# Antibody Fv variants against a polymerase beta nucleotidyltransferase domain-containing protein

The target is a polymerase beta nucleotidyltransferase domain-containing protein from Bacillota, possibly just one domain of it.

Target sequence (residues written without a prefix): MIPFIEEIEDIKNQLIKLYNPSKIILFGSCAKGIAKKDSDIDLCVIGDYDNKKNRLMDMLINIESYRDIDFILYRETEWIKYIQDTATFASLINREGVVLYG

Starting Fv (heavy chain H: and light chain L:, each numbered sequentially): VH: QVQLQQSGPRLVRPSQTLSLTCAISGDSLDFMKIYWSWIRQSPSRGLEWLGRTDFRNPSNNEYAVSVKSRITVNPDTSRNQFTLQLNSVTPEDTALYYCARGKEFLRAIVLAYWGQGTLVTVSS VL: QSALTQPASVSGSPGQSITISCTGTSSDVDLISKITWYQQHPDKAPKVLLYYVEVRRSGVSSRFSGSKSGNTASLTISGLQAEDQADYHCSSTDSNLRVVFGGGTKLTVL

Structure prediction before any mutation:
Amino acid sequence: MIPFIEEIEDIKNQLIKLYNPSKIILFGSCAKGIAKKDSDIDLCVIGDYDNKKNRLMDMLINIESYRDIDFILYRETEWIKYIQDTATFASLINREGVVLYG
Amino acid sequence: QVQLQQSGPRLVRPSQTLSLTCAISGDSLDFMKIYWSWIRQSPSRGLEWLGRTDFRNPSNNEYAVSVKSRITVNPDTSRNQFTLQLNSVTPEDTALYYCARGKEFLRAIVLAYWGQGTLVTVSS
Amino acid sequence: QSALTQPASVSGSPGQSITISCTGTSSDVDLISKITWYQQHPDKAPKVLLYYVEVRRSGVSSRFSGSKSGNTASLTISGLQAEDQADYHCSSTDSNLRVVFGGGTKLTVL
């Protein structure tokens, strides 16, 4: 069972509305079902953007939540490339994460 | 979408208390790192931040040094609003008053949502 | 007196680039590294253009850019357009999470 599911769904909906991503994957302790009360929400967001730093900062200021969120961003082309290499963090997220959207 | 709607009197006499209300819709009051501020603007002083509250922890209220002795900002969770009280006003408190919602990130507060503004005149 | 100093006015012609400065005068922690820029048209509330010196808010034109050097942050508007005529405010946050504003700069498009 995924902890904090109502909050995670709300964050997902905010991301879709603001940024129109192609995929959102929950990973980390929440995806493994071992999250503690004060655990962060770890989200991998795949989509299109001009500048990664600007997009990440914009997401951090505009996405509203009750707890801290850690975002990892990939472009679609990066994601496809990296998940084919089992040594990458993207491939770990692809194997162990929970797809929320896309 | 967050909306801030201001209300309160537009004319206040010197020595009285200026009271304004900011009603909040489209937001959760207890999202983390969210602060709710009052700002005023006059031709002579530009934008002047007055103070803020945090619905999650009202003990974290902060006020501008220039008004600290006269100001109170009160959160009201049950009514989805927060208020400004500014005591002992003078004509120099005449200004356009705004409420605003800010988010703190890396020790910077960004005021992205503002009320419509209320022009308050302090005059006999 | 404000901890952030802006010129009172700047002007430019359509198509030009202009720069508005915001200089720190406080001994407080580095205010300039946390500058937010607001644009304000007449009879409207300020709106965020940039935050954290250089980060554009989603939906803001790439004609707006920010930088800092020393104790001064700068807002640059390239390809100046008539609708850019507005007041521009820099703002920062002190160590007690109090918000400070510069005095504001009136931009006139000639």

Every structure and binding outcome here comes from computation, with no measurement behind it.

1. H:S28F + H:R101N replaces a CDR-H1 serine that hydrogen-bonds to and rests against Y66, and a CDR-H3 arginine that forms a salt bridge with E64. The pair is predicted to impair binding, so the start remains the running best. The variant cannot be placed reliably on the target. Phenylalanine lacks the hydroxyl and asparagine the charge, and either loss could be responsible.

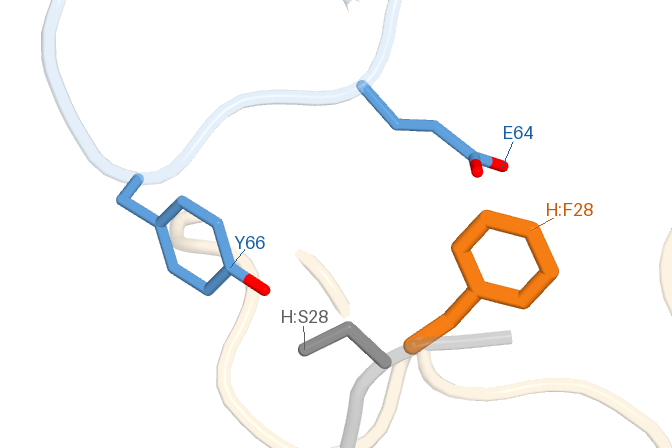
H:S28F laid onto the starting pose near E64 and Y66, with the old side chain gray, the new one orange and target residues blue. Each close-up shows one of several predicted models, with close polar atoms joined by dashes; a bond that most other predictions lack is treated as absent in the text.

2. L:R57Y changes a CDR-L2 arginine that only grazes D58. The calculation disfavors it, and it is dropped. No dependable binding geometry emerges. So faint a contact explains little, though the arginine may offer the acidic D58 some longer-range attraction.

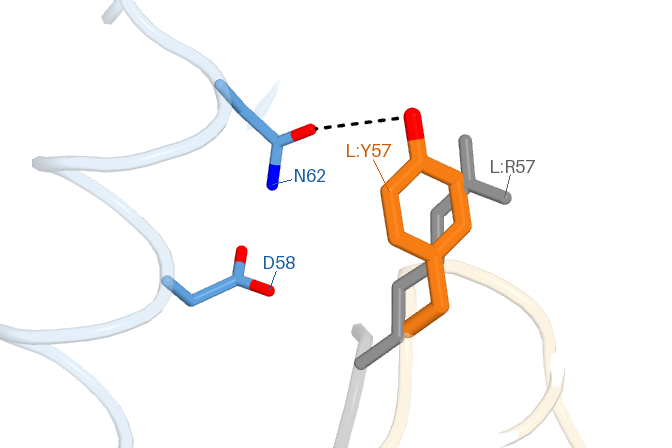
L:R57Y with target residues D58 and N62.

3. H:D30V swaps a CDR-H1 aspartate that lies against Y66. Binding is predicted to suffer, and the aspartate stays. The complex is too uncertain to show new contacts. Valine branches close to the backbone, which may suit this loop's shape poorly.

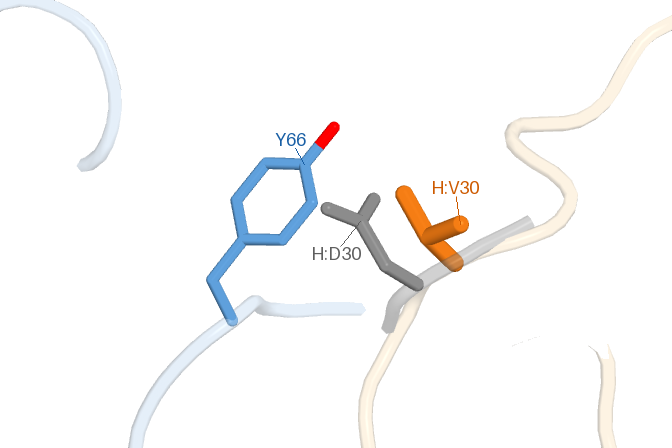
H:D30V beside target residue Y66.

4. L:S58K alters a CDR-L2 serine whose backbone hydrogen-bonds to D58. Predicted binding is essentially unchanged, and the swap is not kept. Lysine preserves that bond and adds one to the backbone of the target's L18. The new bond may only repay the cost of fixing a long, flexible side chain in place.

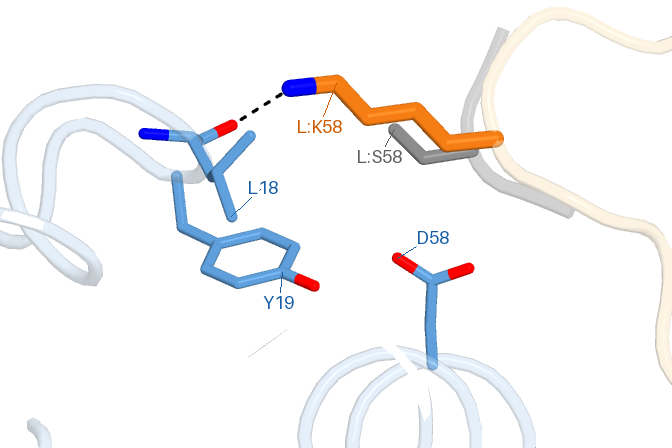
L:S58K with target residues L18, Y19 and D58.

5. H:A112L enlarges a CDR-H3 alanine that has no consistent contact with the target. The variant is favored by the calculation and becomes the running best. Leucine reaches I61 on the target helix, a residue also contacted by H:V110 and L:Y51. The gain probably comes from covering this hydrophobic side chain more completely.

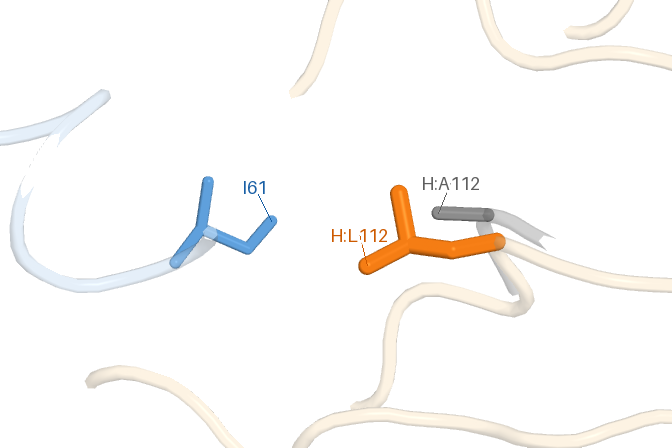
H:A112L beside target residue I61.

6. H:F31E replaces the CDR-H1 phenylalanine lying across the target loop at E64, S65 and Y66. It is predicted to impair binding severely and is discarded. The Fv no longer has a well-defined position on the target. The swap removes a broad packing surface and would put a negative charge near E64, and both effects probably hurt.

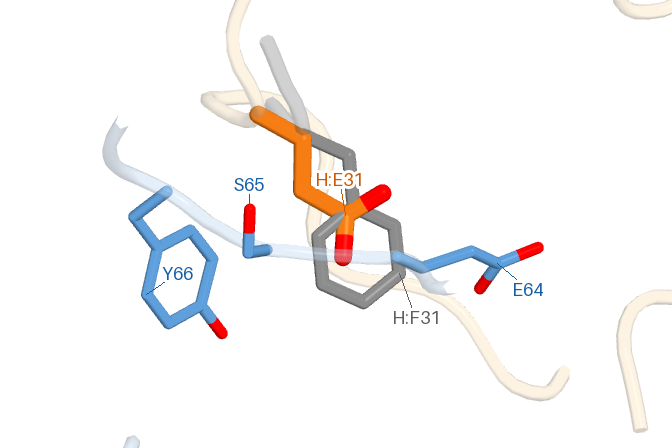
H:F31E with target residues E64, S65 and Y66.

7. H:D30L returns to the aspartate resting on Y66. The calculation finds little difference, so the running best stands. Leucine also touches Y66, while elsewhere H:F105 loses contact with L60. The aspartate's charge thus seems dispensable, and valine's earlier penalty may reflect its shape, although the two swaps are made in slightly different backgrounds.

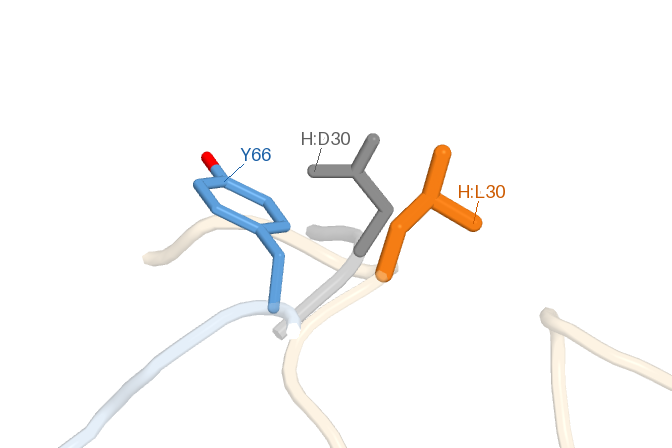
H:D30L beside target residue Y66.

8. H:R101S + L:S58G changes the arginine paired with E64 and a serine that now only brushes D58. The calculation strongly disfavors the combination, which is set aside. There is no trustworthy model of its contacts. Loss of the salt bridge, shared with variant 1, is a plausible cause, but glycine could also loosen CDR-L2, and neither swap is tested alone.

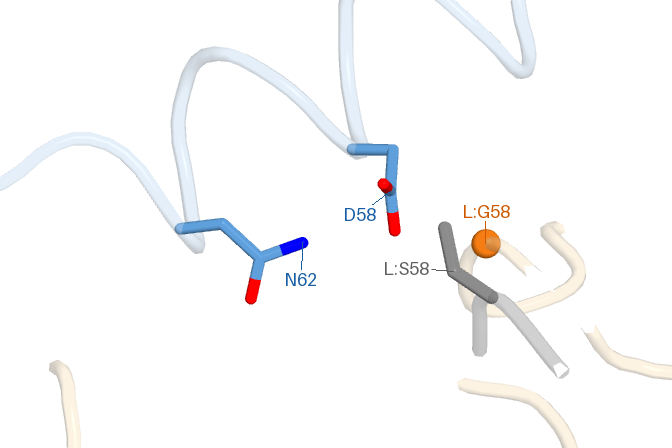
L:S58G with target residues D58 and N62.

9. H:K103I swaps a CDR-H3 lysine that leans on I61 and hydrogen-bonds to the backbone of L60, I61 and I63. A large loss of binding is predicted, and lysine is retained. The variant's placement is unresolved. The lysine's amino group appears to cap the carbonyls exposed where the target helix ends, which a purely hydrocarbon side chain cannot do.

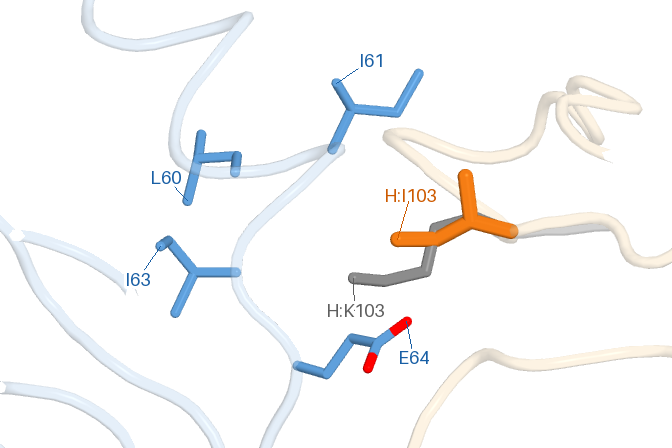
H:K103I with target residues L60, I61, I63 and E64.

10. H:F105V changes a CDR-H3 phenylalanine in contact with M57 and L60. It is predicted to improve binding greatly, giving a new running best. Valine touches both residues and I61 as well, and L:Y51 trades its hydrogen bond to D58 for one to the M57 backbone. The Fv may settle more snugly against the helix, though these modest shifts do not fully explain the size of the gain.

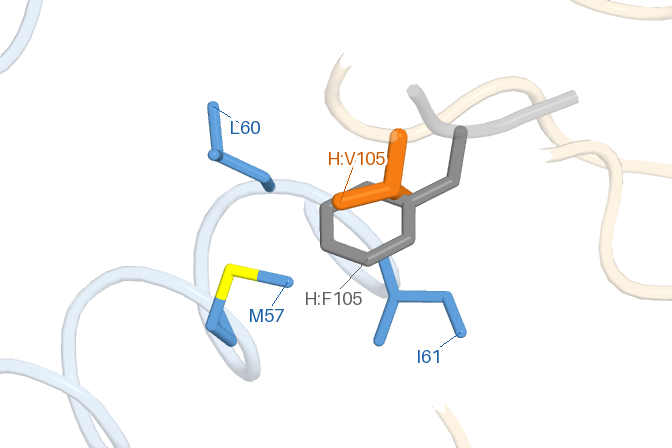
H:F105V with target residues M57, L60 and I61.

11. H:F31Q puts a neutral, polar residue in place of the ring covering E64, S65 and Y66. The swap is disfavored by the calculation and is not carried forward. Glutamine still meets E64 and Y66 but loses S65. Together with variant 6, this suggests that the ring's packing matters even when no repelling charge is introduced.

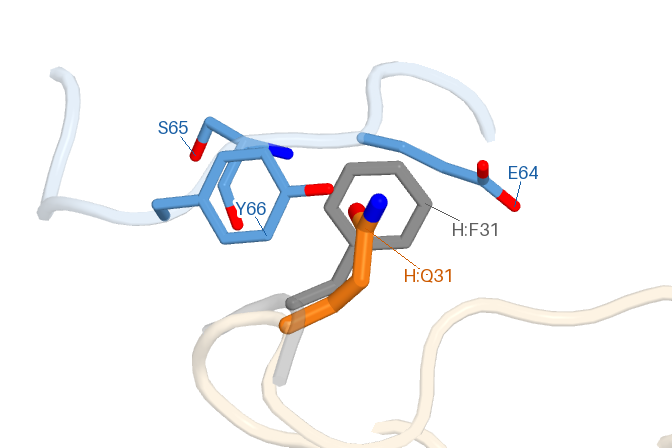
H:F31Q with target residues E64, S65 and Y66.

12. H:V105Y + L:Y52F replaces the valine on M57, L60 and I61 and a CDR-L2 tyrosine on M57. Predicted binding stays about level, and neither swap is adopted. H:Y105 keeps the valine's partners, and L:F52 touches I61 as well as M57. H:K103 gains a hydrogen bond to the I61 backbone, and L:Y51 gains bonding and packing with D58. In exchange, H:K33 loses its salt bridge to D68, and H:L106 leaves M57 and L60. Gains and losses may cancel. A ring can evidently fit at H:105 in this setting, so smaller size alone is unlikely to explain variant 10.

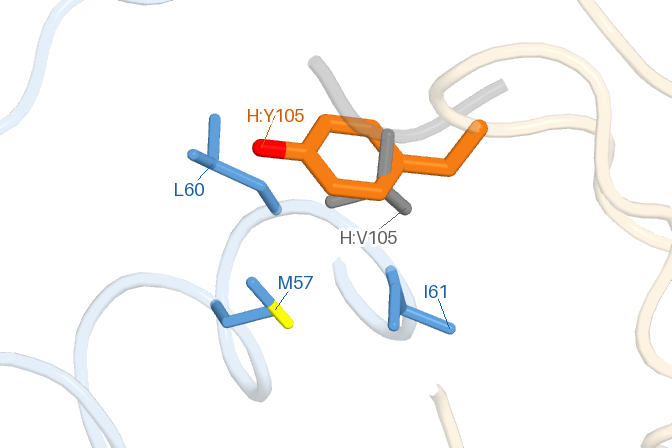
H:V105Y with target residues M57, L60 and I61.

13. H:F31Q + L:Y51I changes the phenylalanine on E64, S65 and Y66 along with a framework tyrosine that contacts M57 and I61 and hydrogen-bonds to the backbone of M57 and D58. Together they are predicted to impair binding, leaving the running best in place. H:Q31 hydrogen-bonds to E64 but again loses S65, and L:I51 retains only I61. Elsewhere, L:V55 picks up N54, and H:K103 stops resting on I61. The new hydrogen bond apparently cannot cover the losses. Because H:F31Q is disfavored alone, the light-chain swap's share is unclear from this pair.

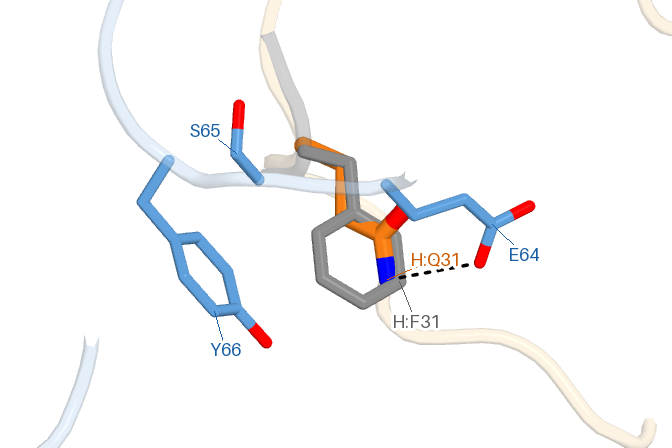
H:F31Q in the paired variant, with target residues E64, S65 and Y66.

14. H:M32I + L:V55F swaps a CDR-H1 methionine that touches Y66 and R67 and shares a backbone-to-backbone hydrogen bond with S65, plus a CDR-L2 valine on M57. The calculation favors the pair, and both join the running best. H:I32 keeps the methionine's contacts and adds D68, while L:F55 spreads over K53, N54 and M57. H:S28 no longer packs against Y66, and the salt bridge from L:E54 to K53 disappears. Broader packing probably outweighs these losses, but the credit cannot be assigned to either swap.

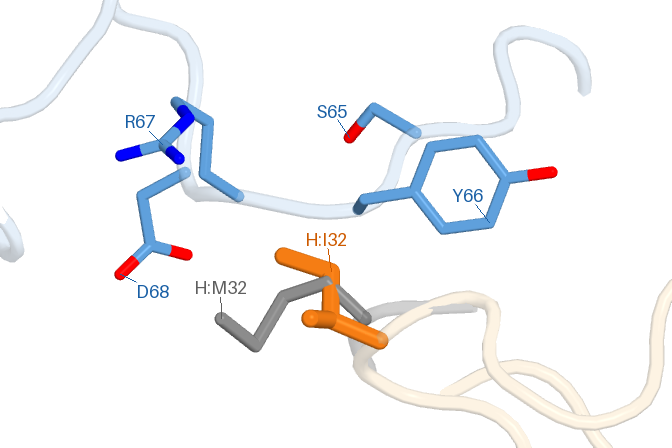
H:M32I with target residues S65, Y66, R67 and D68.

15. L:Y51I, now alone, replaces the tyrosine that sits against M57 and I61 and hydrogen-bonds to the M57 backbone. The swap is predicted to impair binding, so tyrosine stays. Isoleucine contacts only I61, H:L106 loses M57, and H:K103 exchanges its packing against I61 for a hydrogen bond to that residue's backbone. Tyrosine's reach and hydroxyl likely help hold M57 against the Fv, consistent with variant 13.

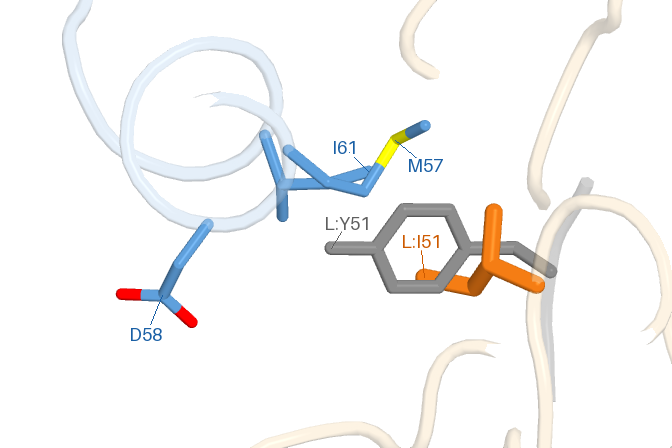
L:Y51I with target residues M57, D58 and I61.

The best design overall is variant 14, which carries H:M32I + H:F105V + H:A112L + L:V55F. The calculation strongly favors it over the start, and its interface is predicted with confidence.

Final Fv: VH: QVQLQQSGPRLVRPSQTLSLTCAISGDSLDFIKIYWSWIRQSPSRGLEWLGRTDFRNPSNNEYAVSVKSRITVNPDTSRNQFTLQLNSVTPEDTALYYCARGKEVLRAIVLLYWGQGTLVTVSS VL: QSALTQPASVSGSPGQSITISCTGTSSDVDLISKITWYQQHPDKAPKVLLYYVEFRRSGVSSRFSGSKSGNTASLTISGLQAEDQADYHCSSTDSNLRVVFGGGTKLTVL

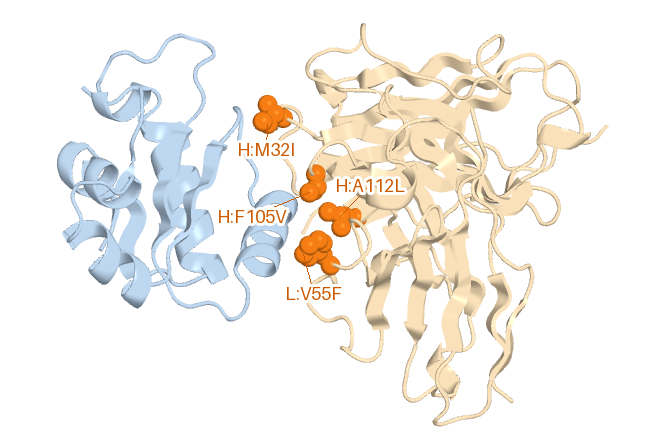
The final complex, with the target pale blue, the binder pale orange and side chains that differ from the start as orange spheres.

On the target helix, the predictions favor close hydrophobic coverage of M57, L60 and I61. Valine at H:105 and leucine at H:112 have the clearest support, and they work alongside H:L106, H:V110 and an aromatic residue at L:52. Tyrosine suits L:51, where it offers both packing and a hydrogen bond to the target backbone. At the end of the helix, lysine is favored at H:103, apparently as a donor to exposed carbonyls.

Along the loop from E64 to D68, the predictions favor phenylalanine at H:31, with H:R101 and H:K33 supplying positive partners for E64 and D68, though neither salt bridge is tested in isolation. Isoleucine at H:32 on this loop and phenylalanine at L:55 on the helix are supported as a pair.

The calculations argue against polar and especially acidic residues at H:31, isoleucine at H:103 or L:51, valine at H:30 and tyrosine at L:57. Removing H:R101 also looks risky. An added hydrogen bond alone, as from lysine at L:58, need not improve predicted binding, whereas every favored variant extends packing against the target.